The target is a coiled-coil protein from Legionella.

Target sequence: MPEGLFKCAYDDNPESYIQEIRSDLLVLNENTNANSVQFLASRIARKINVLVCLCQLHEKKIPQSYTASLTIQTLATRQQWLQQLEHKIHSLEEQKQSLARRLTECLKRSPRDDQAILILQKDLGELEKQITLAKETEKKMTS

Starting binder, a nanobody numbered sequentially along its chain: EVQLVESGGGLVQAGGSLRLSCVASGITISNDLMAWYRQPPGNERDWVATIFLSLLLYADSVKGRFTVSRDNAKNTLYLQMNSLEPEDTATYYCWDGANDIWGQGTLVTVSS

This is the structural model for those sequences.
Amino acid sequence: MPEGLFKCAYDDNPESYIQEIRSDLLVLNENTNANSVQFLASRIARKINVLVCLCQLHEKKIPQSYTASLTIQTLATRQQWLQQLEHKIHSLEEQKQSLARRLTECLKRSPRDDQAILILQKDLGELEKQITLAKETEKKMTS
Amino acid sequence: EVQLVESGGGLVQAGGSLRLSCVASGITISNDLMAWYRQPPGNERDWVATIFLSLLLYADSVKGRFTVSRDNAKNTLYLQMNSLEPEDTATYYCWDGANDIWGQGTLVTVSS
């Protein structure tokens, strides 16, 4: 077997791998979790390699343009998800700045609005967690 | 006993710098919203700066001149004051927003 192909067993059916790849692409396009996007994109790439191997074992021709198209669709979907994640990080940062401005106004008041400050502290803490998680996910997708 | 103790105030010429310290004892301030306030002679206490999580917030009158920071190992809040002006003359107070505790204040006088 040429280097770059994964192991495949003669008993495996090329058509079932085509269906699995299509199913995985549908899930990838609908997924809202960036960690799952990275996992699914990698899984699809591996299944495309197995499909090529199976077609060679079963003496079936598969057009190289077809496997290239599946790869391009997978990469384009991953890039679309990366762009959505970057937009979400920007939106969360804007929300954090808005809450920081409100906190500033509460701190400037006399008398000080202690209840509002407590609510803003809680909300800022939650935003900080969300931003940290999203940035960690972005790093994983780009490494 | 829980207390905040400010230090580092004094007399300084306009354009000079001072660093104020606020040492906490009886509590740990590392995750608290902490602030500096100041009370100019004959006036109300005004908010100056706050540190909370990754946020550093400043009153417009001190932006670019003052820096708030915290050393968690020393349980200490700092206010670095640069390019001081006579209008900065005040008693400076440290405040722990989580526990609603004030220090006794440290006087800063900026002369022309």

Every structure and change in binding described here comes from computation, not measurement.

## Glycine at 52

The starting binder is the current lead, and its Phe52, in CDR2, rests against the target's Gln121 and Leu124. Is glycine in place of Phe52 predicted to strengthen binding?

No, predicted binding gets much weaker, and the mutant finds no reliable position on the target. Losing the ring probably leaves a cavity over Leu124.

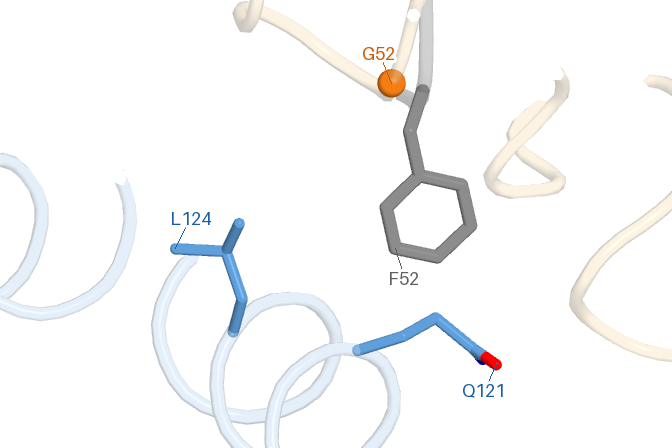
Glycine in place of Phe52 beside target Gln121 and Leu124, with the old side chain gray, the new residue orange and target residues blue. The close-ups each come from a single predicted structure, whose polar contacts are dashed; the description keeps to bonds found in a majority of the models.

## Isoleucine at 33 and 50

The binder's Leu33, in CDR1, touches target Leu103 and Gln121, while its Thr50, in CDR2, touches Leu107. Does isoleucine in place of both reduce the computed affinity?

Yes, sharply, and no convincing complex emerges. A snug hydrophobic patch may demand particular shapes, though either mutation could be responsible.

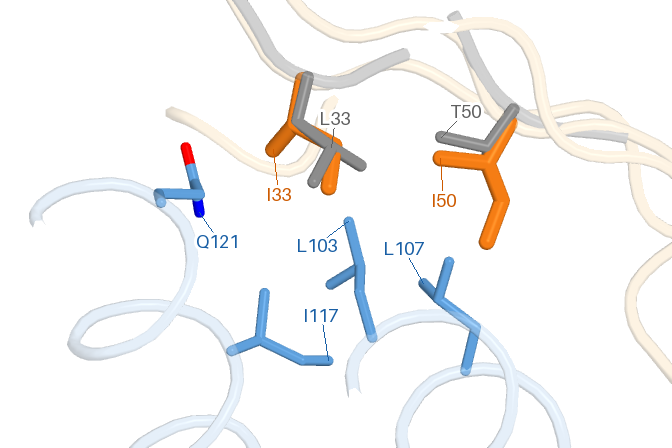
Isoleucines 33 and 50, overlaid on the lead's pose, near target Leu103, Leu107 and Gln121.

## Asparagine at 55

Leu55, in the binder's CDR2, lies against target Lys96, Ala100 and Leu124. Does asparagine in place of Leu55 strengthen or weaken the modelled complex?

It weakens it. Asn55 hydrogen-bonds to target Glu128, and the binder's Trp95 reaches Leu107, but the leucine's packing is gone. An exposed hydrogen bond, which competes with water, probably cannot repay that loss.

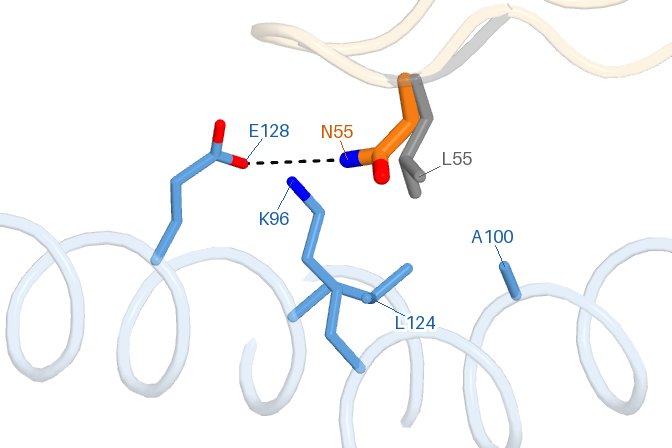
Asparagine in place of Leu55, with target Lys96, Ala100, Leu124 and Glu128.

## Valine at 52

What is the expected outcome of valine in place of the binder's Phe52, the ring lying on target Gln121 and Leu124?

Probably much diminished binding, with no dependable placement on the target. Valine is hydrophobic but short, which suggests that this site also needs reach.

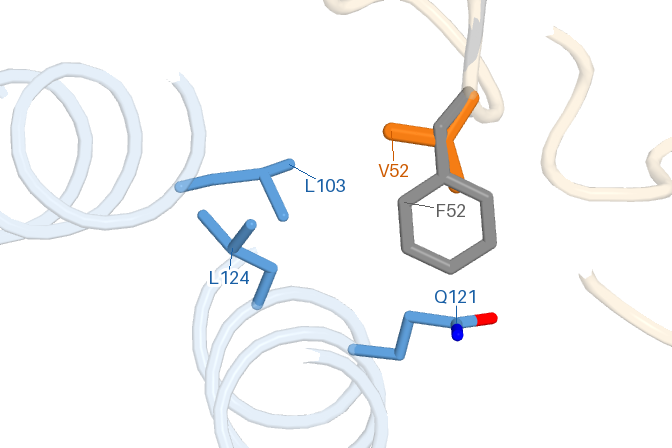
Valine in place of Phe52, overlaid on the lead's pose, near target Leu103, Gln121 and Leu124.

## Asparagine at 52, proline at 54

Near the binder's Phe52, which covers target Gln121 and Leu124, its Ser54 hydrogen-bonds to Lys96 and Glu128. Would you expect asparagine in place of Phe52, with proline in place of Ser54, to destabilise the complex?

Yes, it is likely to be severely destabilised, and its arrangement becomes uncertain. Both the ring and the hydroxyl disappear, and either loss might suffice.

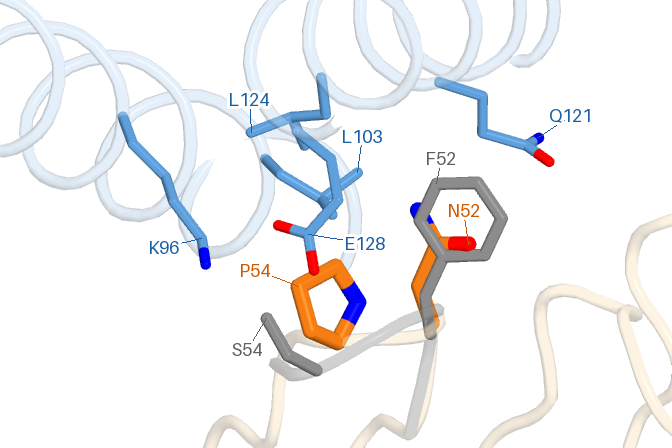
Asn52 and Pro54, overlaid on the lead's pose, near target Lys96, Gln121, Leu124 and Glu128.

## Glutamate at 52, isoleucine at 53

This mutant has glutamate in place of Phe52, the partner of target Gln121 and Leu124, and isoleucine in place of Leu53, which leans on target Glu128. Does the pair strengthen predicted binding?

No, it falls steeply, and the binder has no settled position. A charge against Leu124 is a plausible cause, although the isoleucine's share is unknown.

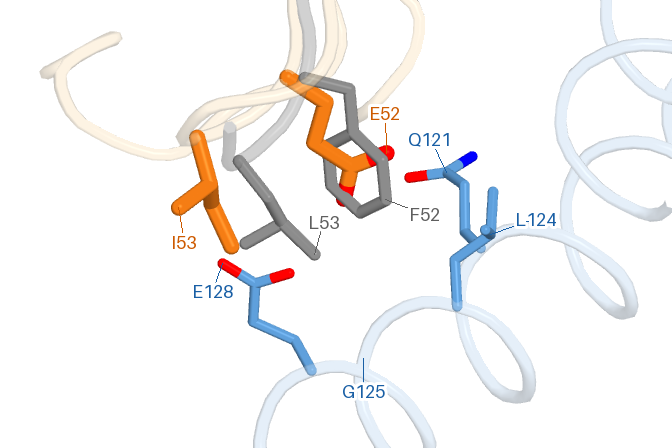
Glu52 and Ile53, overlaid on the lead's pose, near target Gln121, Leu124 and Glu128.

## Isoleucine at 57

The binder's Leu57, in CDR2, contacts target Leu103. Does isoleucine in place of Leu57 reduce the predicted affinity?

Yes, it does. Ile57 keeps Leu103 and adds target Thr104, but the binder's Leu55 loses touch with Lys96 and Leu124. Branching next to the backbone may nudge the loop out of place.

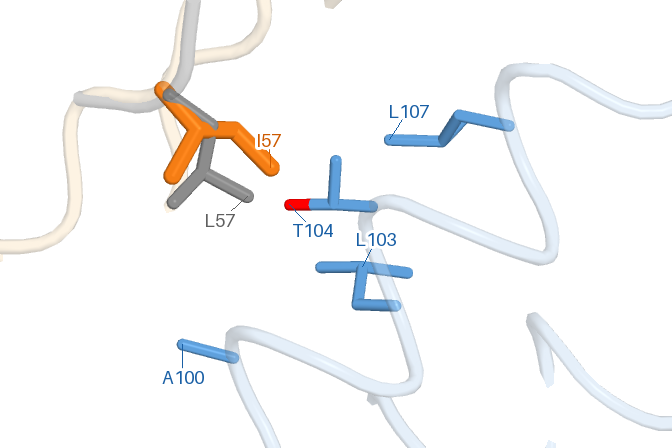
Isoleucine in place of Leu57, with target Ala100, Leu103, Thr104 and Leu107.

## Glutamate at 33

Does glutamate in place of the binder's Leu33, which sits against target Leu103 and Gln121, strengthen or weaken the computed complex?

It weakens it greatly, leaving no trustworthy binding geometry. Burying a carboxylate beside Leu103 would strip away its water with no positive partner to compensate.

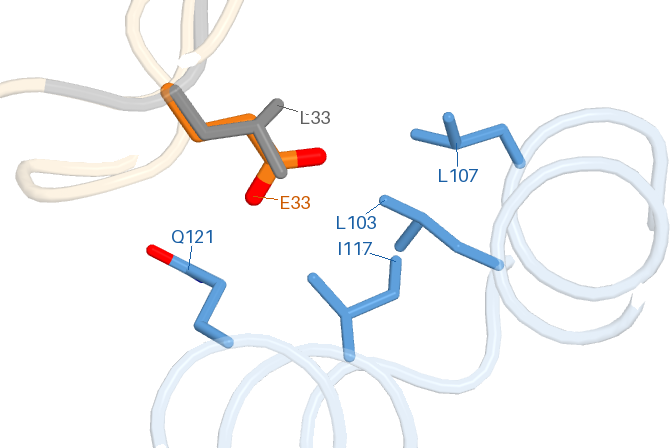
Glutamate in place of Leu33, overlaid on the lead's pose, near target Leu103 and Gln121.

## Glutamate at 54, methionine at 57

The binder's Ser54 bonds to target Lys96 and Glu128, and its Leu57 touches Leu103. What outcome is expected from glutamate in place of Ser54 and methionine in place of Leu57?

Probably far poorer binding, and the mutant cannot be placed with confidence. Glu54 could repel target Glu128, but the methionine may contribute too.

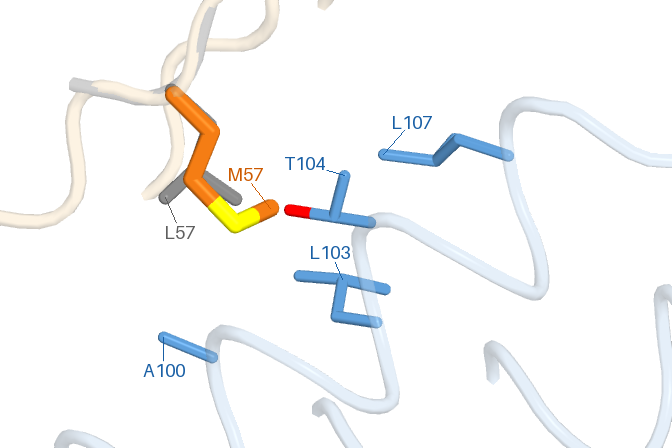
Methionine in place of Leu57, overlaid on the lead's pose, near target Leu103, Thr104 and Leu107.

## Proline at 53

The binder's Leu53 lies along target Glu128. Would you expect proline in place of Leu53 to destabilise the complex?

Yes, the complex is likely destabilised. Pro53 only grazes Glu128, and the binder's Ser54 now bonds to Lys96 through its backbone instead of its side chain. Binder Tyr37 gains a hydrogen bond to target Arg112 and Phe52 reaches Gly125, but these apparently do not offset the disturbance to CDR2.

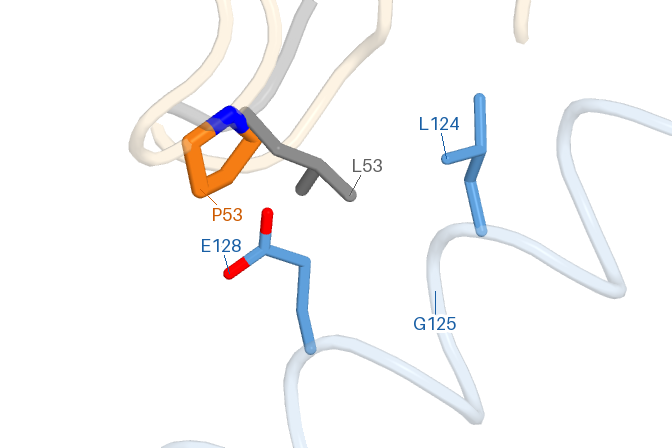
Proline in place of Leu53, with target Leu124, Gly125 and Glu128.

## Valine at 50, alanine at 52

The binder's Thr50 meets target Leu107, and its Phe52 meets Gln121 and Leu124. Does valine in place of Thr50, with alanine in place of Phe52, strengthen modelled binding?

No, it gets far weaker, without a credible docked arrangement. Losing the ring could explain this, as with glycine and valine at 52, so little is learned about position 50.

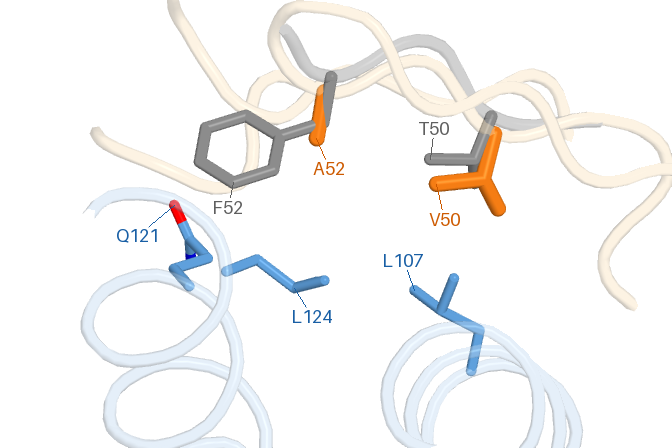
Val50 and Ala52, overlaid on the lead's pose, near target Leu107, Gln121 and Leu124.

## Aspartate at 55, glutamine at 95

The binder's Leu55 covers target Lys96, Ala100 and Leu124, while Trp95, in its CDR3, rests on Arg112. Do aspartate in place of Leu55 and glutamine in place of Trp95 reduce the predicted affinity?

Yes, drastically, and where the mutant sits is unclear. Two large nonpolar surfaces become polar at once, probably costing packing at both ends of the site.

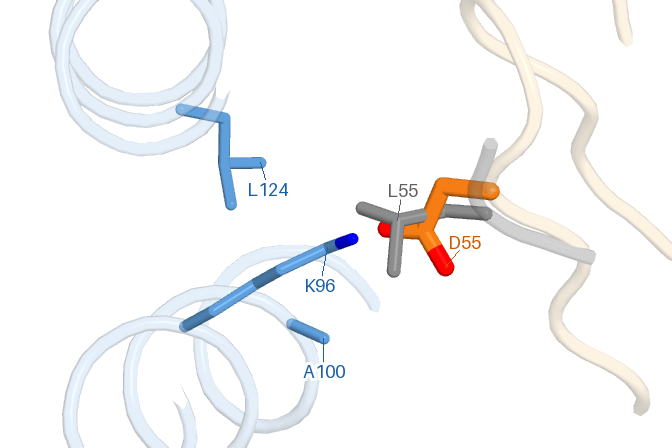
Aspartate in place of Leu55, overlaid on the lead's pose, near target Lys96, Ala100 and Leu124.

## Asparagine at 32 and 98

Neither Asp32, in the binder's CDR1, nor Ala98, in its CDR3, makes a lasting contact with the target. Does asparagine in place of both strengthen or weaken the predicted complex?

It strengthens it, and this mutant becomes the current lead. Asn98 hydrogen-bonds to target Gln121, while Asn32 still has no steady partner. Pairing two amides without sacrificing packing may explain the gain, though removing the charge at 32 could also matter.

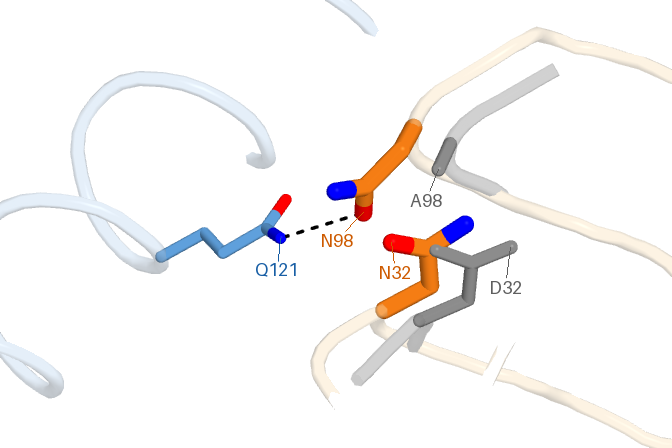
Asparagines in place of Asp32 and Ala98, with target Gln121.

## Isoleucine at 57 with the asparagines

In the new lead, Leu57 still touches target Leu103. What is the expected outcome of isoleucine in place of Leu57 here?

Probably diminished binding again. Ile57 contacts target Leu103 and Thr104, this time with no losses elsewhere. The contacts do not explain the decline, so the earlier shift of binder Leu55 is unlikely to be the whole story.

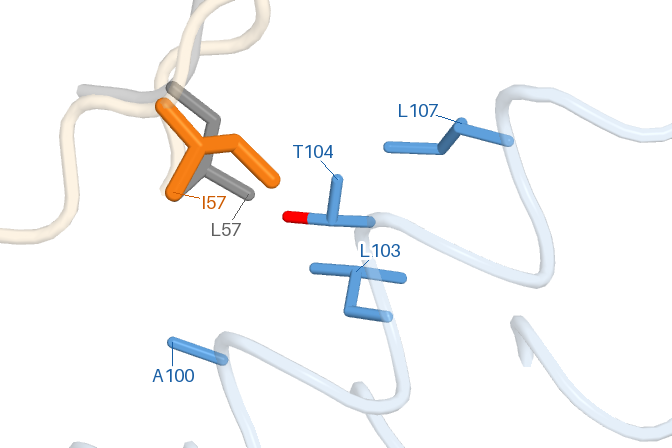
Isoleucine in place of Leu57, with target Ala100, Leu103, Thr104 and Leu107.

## Phenylalanine at 53, glycine at 54

The binder's Leu53 leans on target Glu128, and its Ser54 bonds to both Glu128 and Lys96. Would you expect phenylalanine in place of Leu53 and glycine in place of Ser54 to destabilise the complex?

Yes, it is likely to be much less stable. Phe53 stays on Glu128, but Gly54 makes no persistent contact. The missing hydrogen bonds are the likeliest cause, though the mutations are not separated.

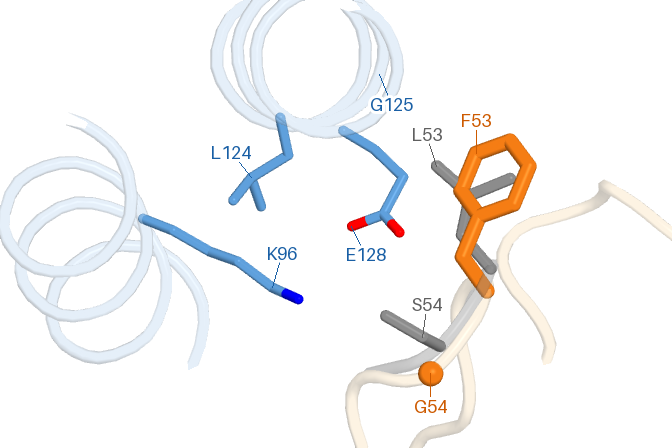
Phe53 and Gly54, with target Lys96, Leu124, Gly125 and Glu128.

## Alanine at 53, asparagine at 54

This mutant has alanine in place of Leu53, which touches target Glu128, and asparagine in place of Ser54, which bridges Lys96 and Glu128. Is it predicted to bind more strongly?

No, predicted binding is far weaker, and no clear complex forms. Alanine offers less surface, and asparagine may be too long to reproduce serine's bonds.

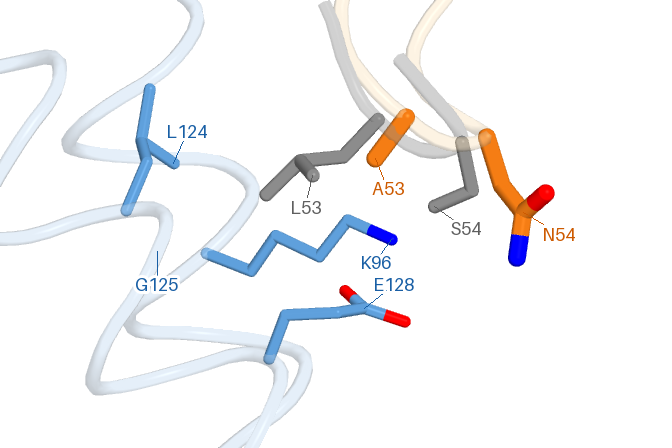
Ala53 and Asn54, overlaid on the lead's pose, near target Lys96 and Glu128.

## Proline at 97

Gly97, in the binder's CDR3, just brushes target Leu118. Does proline in place of Gly97 reduce the computed affinity?

No, it raises it, and the mutation joins the current lead. Pro97 nestles against target Ile117. The backbone of binder Leu33 now hydrogen-bonds to Gln121, Tyr37 packs against Arg112, and Phe52 reaches Gly125, although binder Asp100 loses its salt bridge to Arg112. Proline probably adds nonpolar surface while stiffening the loop in a useful shape.

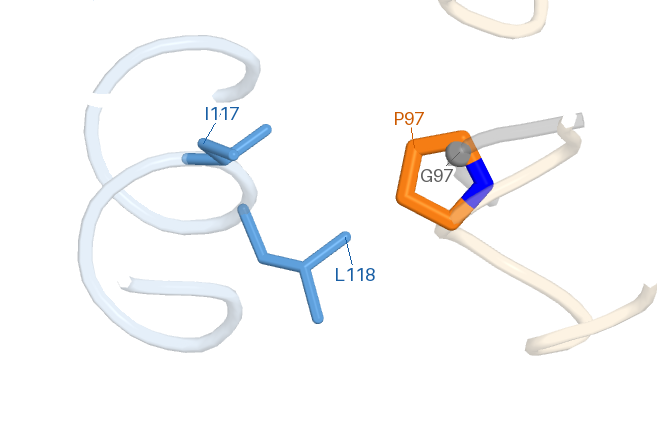
Proline in place of Gly97, with target Ile117 and Leu118.

## The resulting binder

The best design carries Asn32, Pro97 and Asn98. It is predicted to bind far better than the starting nanobody, with moderate confidence in the modelled interface.

Final sequence: EVQLVESGGGLVQAGGSLRLSCVASGITISNNLMAWYRQPPGNERDWVATIFLSLLLYADSVKGRFTVSRDNAKNTLYLQMNSLEPEDTATYYCWDPNNDIWGQGTLVTVSS

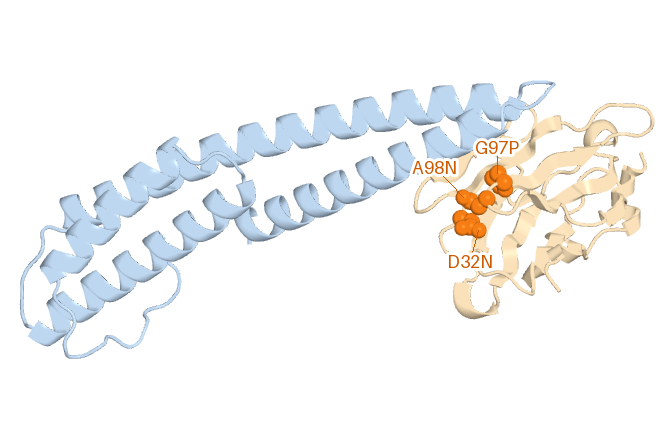
The final complex, with the target pale blue, the binder pale orange and the mutated side chains as orange spheres.

## What this target wants

The predictions favor close nonpolar cover of the target's helical Leu103, Leu107 and Leu124. On the binder, that means a large aromatic ring at 52 and leucines at 33, 55 and 57. Leu53 and the small hydroxyl of Ser54 suit the edge at target Lys96 and Glu128, although Ser54 is only ever changed alongside another residue. Binder Tyr37, Trp47, Thr50 and Trp95 complete the surface around target Leu107 and Arg112, but none is tested alone.

The predicted gains come from positions that start with little or no contact: proline at 97 against target Ile117, and an amide at 98 facing Gln121, introduced together with Asn32. The models argue against shrinking Phe52, putting polar or charged groups at 33 or 55, and placing proline at 53 or isoleucine at 57.